User: The target is an ANTAR domain-containing protein from Micromonosporaceae.

Target sequence: MYGSPEQALYVLDQAADVRARADVTWRSAIRQALASKASIDQIADRAHTTVEQILAIVATPPQAPKSESPRSGGCFPRNAGRW

Starting minibinder: SSEERGMVLALQALYYLVNEPEKLERTIRRMARSKNPFARRLASAFRRGRREGKSAKEILEEVLRLGEEELRRRDSDDVRIFINVTNYYLRKVQ

Co-folded model of the target and the binder:
Amino acid sequence: MYGSPEQALYVLDQAADVRARADVTWRSAIRQALASKASIDQIADRAHTTVEQILAIVATPPQAPKSESPRSGGCFPRNAGRW
Amino acid sequence: SSEERGMVLALQALYYLVNEPEKLERTIRRMARSKNPFARRLASAFRRGRREGKSAKEILEEVLRLGEEELRRRDSDDVRIFINVTNYYLRKVQ
Repeated sequence: MYGSPEQALYVLDQAADVRARADVTWRSAIRQALASKASIDQIADRAHTTVEQILAIVATPPQAPKSESPRSGGCFPRNAGRW
Repeated sequence: SSEERGMVLALQALYYLVNEPEKLERTIRRMARSKNPFARRLASAFRRGRREGKSAKEILEEVLRLGEEELRRRDSDDVRIFINVTNYYLRKVQ
């Protein structure tokens, strides 16, 4: 039968994985732009985010691209760099 | 890696120095225990500046100098990022 719940959840898992991998790439590109001396204001504009979020991203350990359980909260304030 | 973690802590310390100085000491202690020698040098500089009553601007200038020195010794993306962010905070506090 079309559109079983199991098939829909499988597709959702695949979509979530693609999104997680895109997020890793996006955060990596931000780090590379910073390492290349691009201005933080320009990076925020091109990444469609805020300077505050950029600063939080680089002050937060990188996350694994797979959909593992989130790590426990770090010592850094929450919500910054949530994405 | 533990070396990358040390530089993440250094970036957190920059944020706290400028925005929430009461939270800075905990981060400095973690940097001092880092396996990254540069992070440990930064921890010492943060502590020394605070103990001597230096302003955030003065501390940022010192850690920027240390970052530029480290970049000459060993070029790495983490140090380049640290320098870029330190320069951003220097502009913000001026």

Reply: All structures, gains, losses and neutral effects here are computational estimates, not measurements.

User: Describe the change in predicted affinity from the binder substitutions D77E+Y88F.

Reply: Predicted affinity holds about steady, so the start remains the parent sequence. Binder Glu77 trades a hydrogen bond to target Gln32 and contact with Ala35 for a salt bridge to Arg31. Binder Phe88 still meets target Ile40, Val51 and Leu55, suggesting the tyrosine hydroxyl is dispensable.

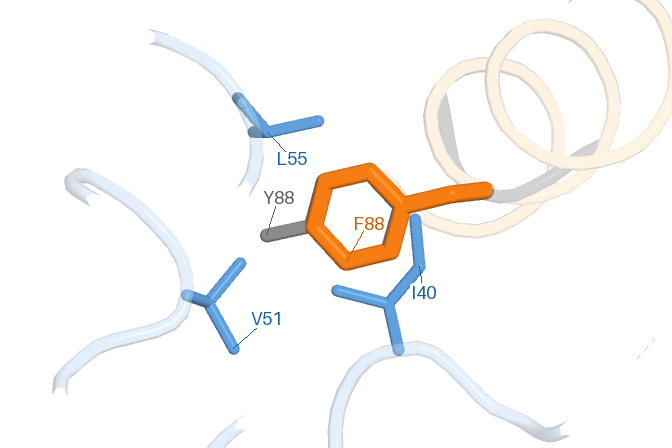
Y88F, with the old side chain gray, the new one orange, and target Ile40, Val51 and Leu55 blue. These views use one predicted model apiece and draw its polar contacts as dashes; the discussion ignores those that don't recur across predictions.

User: How does N36S+R80K affect the bound state?

Reply: The modelled bound state is stabilised, and both substitutions join the parent sequence. Binder loop position 36 has no stable target contact either way, and Lys80 rests against target Ala35 as arginine does. These contacts don't explain the gain.

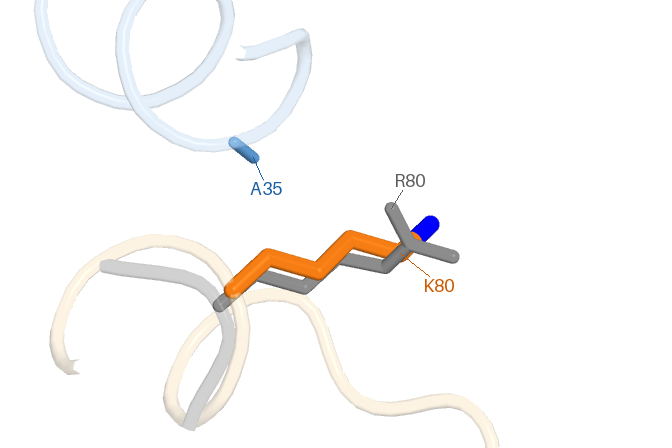
R80K beside target Ala35.

User: Is I81K+Y88E a help, a hindrance or neither?

Reply: A large predicted hindrance. The parent's Ile81 lies against target Arg31, Leu34, Ala35 and Val58, and its Tyr88 against Ile40, Val51 and Leu55. The variant cannot be placed reliably, plausibly because burying charges on this mostly nonpolar surface is costly.

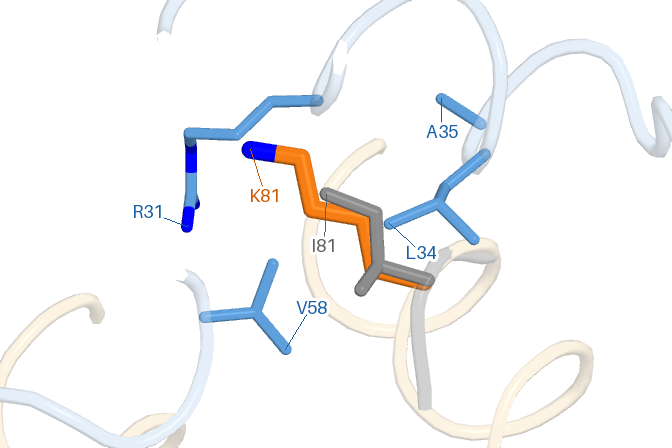
I81K overlaid on the parent's pose, with target Arg31, Leu34, Ala35 and Val58.

User: Is R26K+D77E a gain or a loss?

Reply: Seemingly neither; a predicted wash, so the parent stays. Binder position 26 has no lasting target contact. Glu77 keeps target Ala35 but loses the Gln32 hydrogen bond, this time without a salt bridge, so that bond appears to matter little.

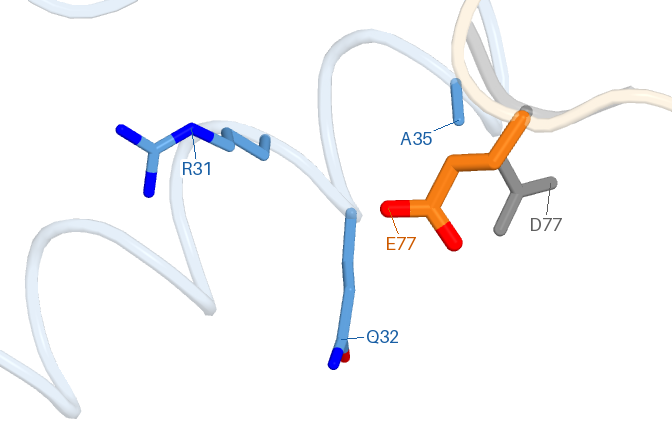
D77E near target Arg31, Gln32 and Ala35.

User: What is the expected effect of Q12E+N84R?

Reply: It is expected to diminish binding greatly. In the parent, Gln12 hydrogen-bonds to the target backbone at Ala59, and Asn84 does so at Leu34 and Ala38. No dependable pose emerges for the variant. Glutamate lacks the amide's hydrogen-bond donor and arginine may be too long, though their effects cannot be separated.

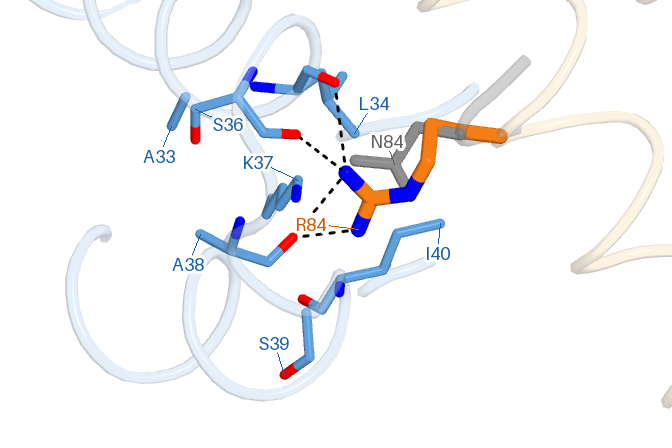
N84R with target residues Ala33, Leu34, Ala38 and Ile40.

User: Imagine the parent sequence with V8M+Q12H. How would its affinity compare?

Reply: Lower predicted affinity than the parent. Binder Met8 keeps target Ala59 and Pro61 but loses Thr60. Binder His12 still touches Ala59 but loses target Phe76 and the backbone hydrogen bond. Either substitution could be responsible.

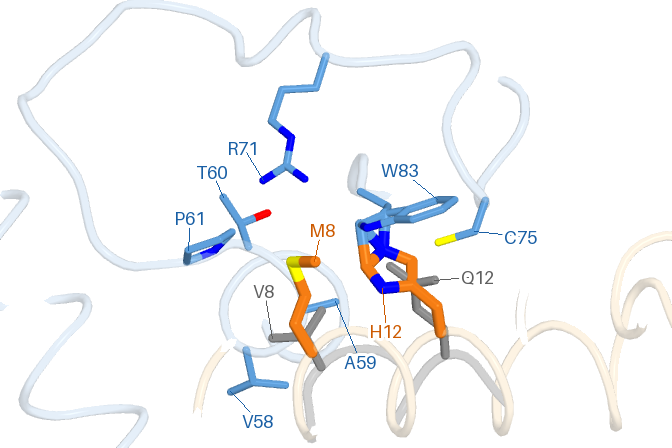
V8M+Q12H around target Val58, Ala59, Thr60 and Pro61.

User: How does predicted affinity change with V8M+V85A?

Reply: Predicted affinity falls sharply, and the variant's placement is uncertain. The parent's Val8 meets target Ala59, Thr60 and Pro61, and its Val85 meets Leu55. Met8 allows a pose in the previous round, so suspicion falls on alanine leaving a gap beside Leu55.

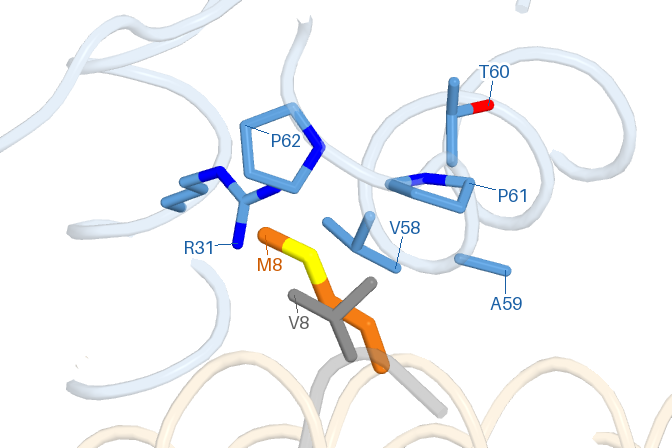
V8M near target Ala59, Thr60 and Pro61.

User: How would you characterise the impact of D77N+Y89A?

Reply: The modelled bound state is destabilised. Binder Asn77 loses the hydrogen bond to target Gln32, and Ala89 gives up target Leu55 for Trp83. Binder Tyr88 and Lys92 also reach Trp83, and Tyr15 reaches target Ala80, while Gln12 loses its packing against target Ala59. The new contacts apparently don't compensate.

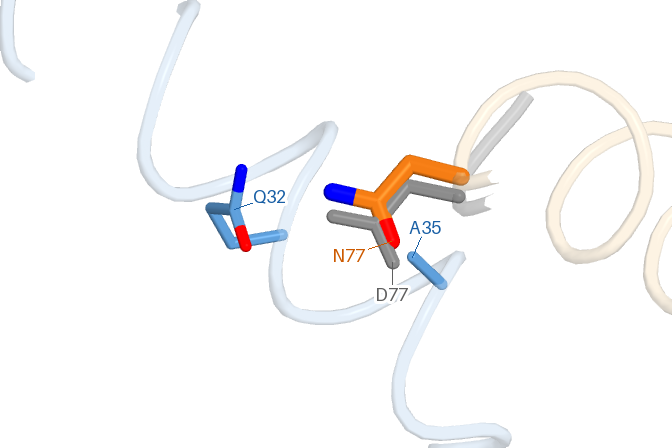
D77N beside target Gln32 and Ala35.

User: What is your verdict on V85W+Y89I?

Reply: A major hindrance, as computed. Binder position 85 goes from touching target Leu55 alone to reaching Ile40, Val51, Ile54 and Val58 too. Binder Tyr15 gains Leu55, but positions 88 and 89 both lose it. Tryptophan may crowd out its neighbours, so a wider reach need not mean a better fit.

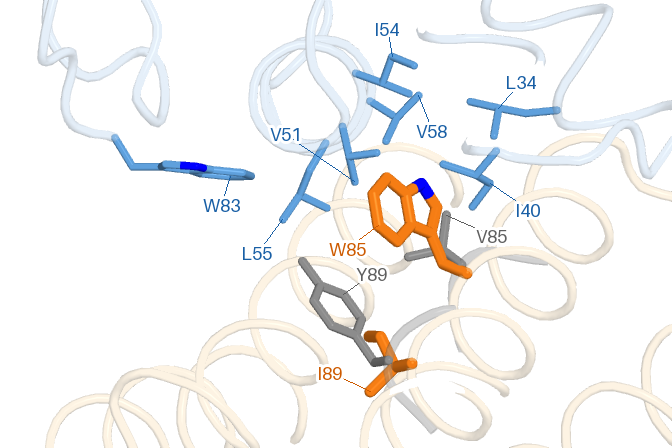
V85W+Y89I with target Ile40, Val51, Ile54, Leu55 and Val58.

User: Would Q12R+N84S be a gain or a loss?

Reply: Seemingly a loss in predicted binding. Binder Arg12 only grazes target Ala59 and Pro61, without glutamine's hydrogen bond. Binder Ser84 keeps the backbone bond to target Leu34 but not Ala38, probably being too short to bridge both.

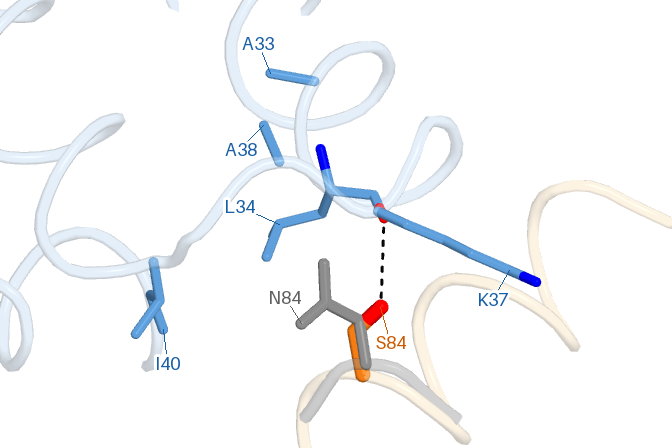
N84S near target Leu34 and Ala38.

User: What should I expect from R30W+D78E?

Reply: It is expected to diminish binding. Neither binder position touches the target consistently, before or after, and Asn84 even gains packing against target Leu34. The contacts leave this loss unexplained.

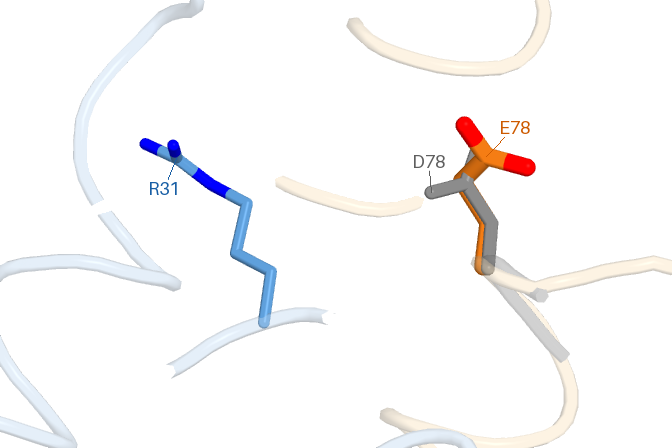
D78E with target Arg31.

User: How would a version with S34N+Y89A compare?

Reply: Lower computed affinity than the parent. Binder position 34 stays off the interface, while Ala89 again exchanges target Leu55 for Trp83. Binder Leu11 and Gln12 also lose packing against target Ala59. Two losses sharing Y89A suggest the ring matters.

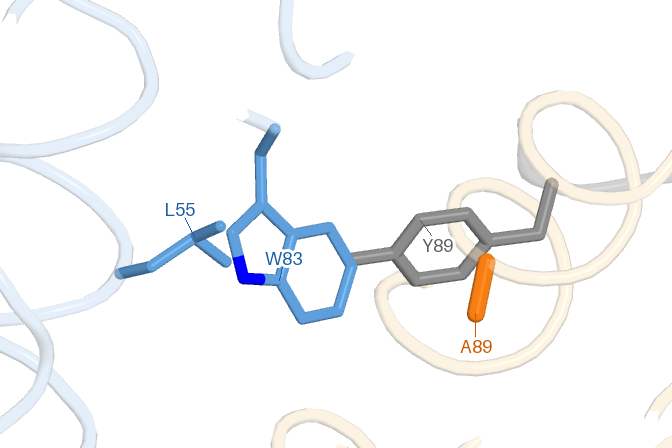
Y89A with target Leu55 and Trp83.

User: Describe the change in predicted affinity from L11N+G67A.

Reply: Predicted affinity rises, and both substitutions enter the parent sequence. Binder Asn11 keeps leucine's contacts with target Val58 and Ala59 and adds a hydrogen bond to the Val58 backbone, a plausible source of the gain. Binder Ala67 has no persistent target contact but might stabilise its own helix.

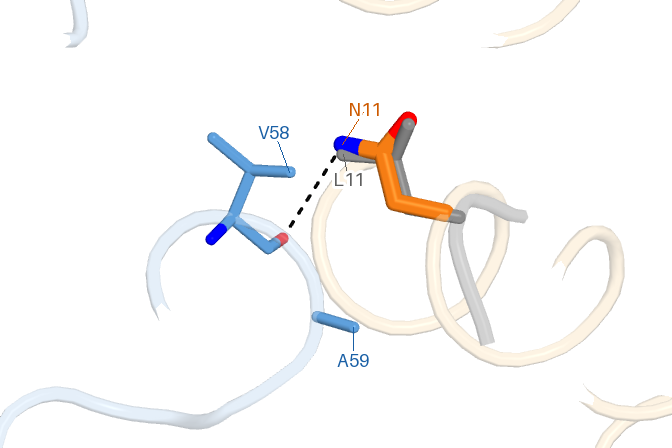
L11N beside target Val58 and Ala59.

User: What does N11L+N87S do to the bound state?

Reply: It is predicted to be destabilised. Binder Leu11 still meets target Val58 and Ala59 but forfeits the hydrogen bond, while binder Glu4 picks up target Pro62. Binder position 87 stays out of steady contact, so this supports a role for Asn11 without isolating it.

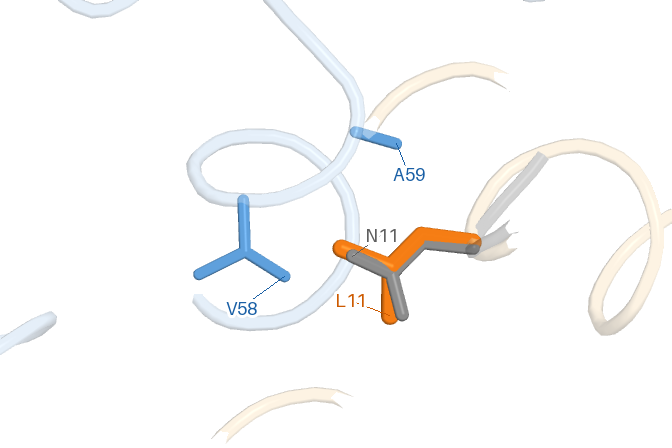
N11L by target Val58 and Ala59, with the old binder overlaid on the new pose.

User: Does T27V+S34N help, hinder or neither?

Reply: Neither, really, by prediction, so the parent stays. Neither binder position engages the target before or after. Tolerance of S34N here further implicates Y89A in their earlier pairing.

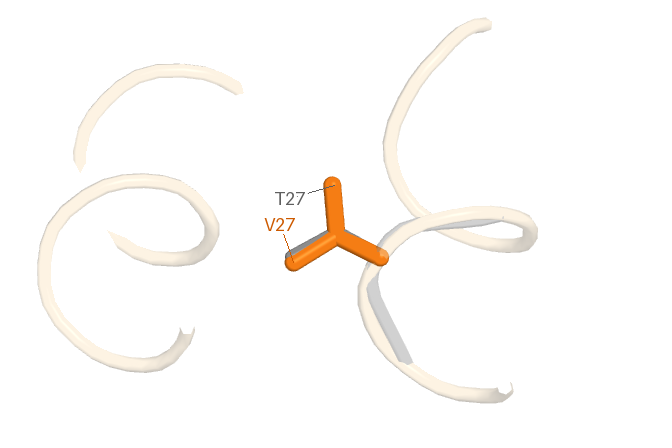
T27V, with the old binder overlaid on the new pose and no target residue close enough to draw.

User: Is I81V+N84F a gain or a loss, in your view?

Reply: A large predicted loss. The binder's smaller Val81 no longer reaches target Arg31. Its Phe84 lies against target Leu34, Lys37 and Ile40 but cannot make asparagine's two backbone hydrogen bonds, and its Tyr88 loses Ile40. Nonpolar contact seems a poor replacement for those bonds.

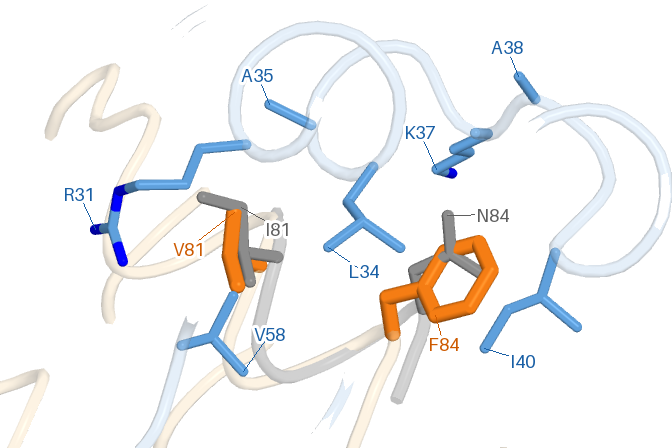
I81V+N84F with target Arg31, Leu34, Lys37, Ala38 and Ile40.

User: What is the expected effect of R50V+Y89F?

Reply: It is expected to have little effect, and the parent stays. Binder position 50 remains off the interface, and Glu4 gains target Pro62. Binder Phe89 preserves contact with target Leu55, unlike alanine or isoleucine, suggesting the ring counts more than the hydroxyl.

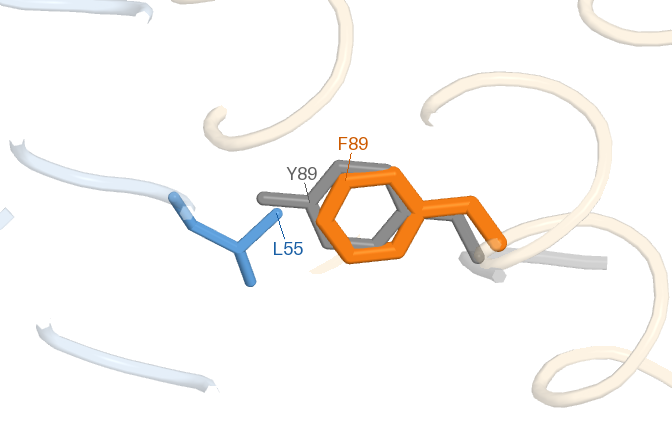
Y89F beside target Leu55.

User: Which design is best overall?

Reply: The one carrying L11N+N36S+G67A+R80K, predicted to bind far better than the start, with a confidently modelled interface.

Its sequence: SSEERGMVLANQALYYLVNEPEKLERTIRRMARSKSPFARRLASAFRRGRREGKSAKEILEEVLRLAEEELRRRDSDDVKIFINVTNYYLRKVQ

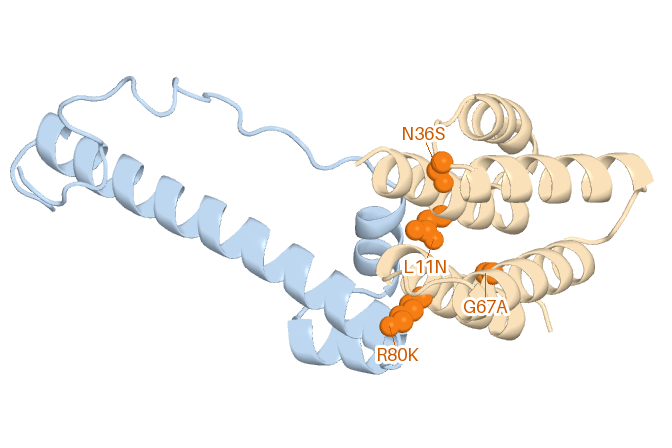
The final complex, with the target pale blue, the binder pale orange and side chains that differ from the start as orange spheres.

User: What does this target want from a binder?

Reply: The predictions favor nonpolar packing flanked by hydrogen bonds to the target backbone. On the binder's fifth helix, that means Ile81 against target Leu34, Ala35 and Val58, a modestly sized Val85 against Leu55, and aromatic rings at 88 and 89, tyrosine or phenylalanine, covering Ile40, Val51 and Leu55.

They also favor neutral amides on the binder: Asn11, Gln12 and Asn84, bonding to the target backbone at Val58, at Ala59, and at Leu34 and Ala38, respectively. Binder Val8 covers target Ala59 through Pro61, Lys80 rests on target Ala35, and position 77 accepts aspartate or glutamate.

They disfavor charges at binder positions 81 and 88, alanine or tryptophan at 85, losing the ring at 89, and replacing those amides. Because every round pairs two substitutions, these preferences for individual positions remain inferences.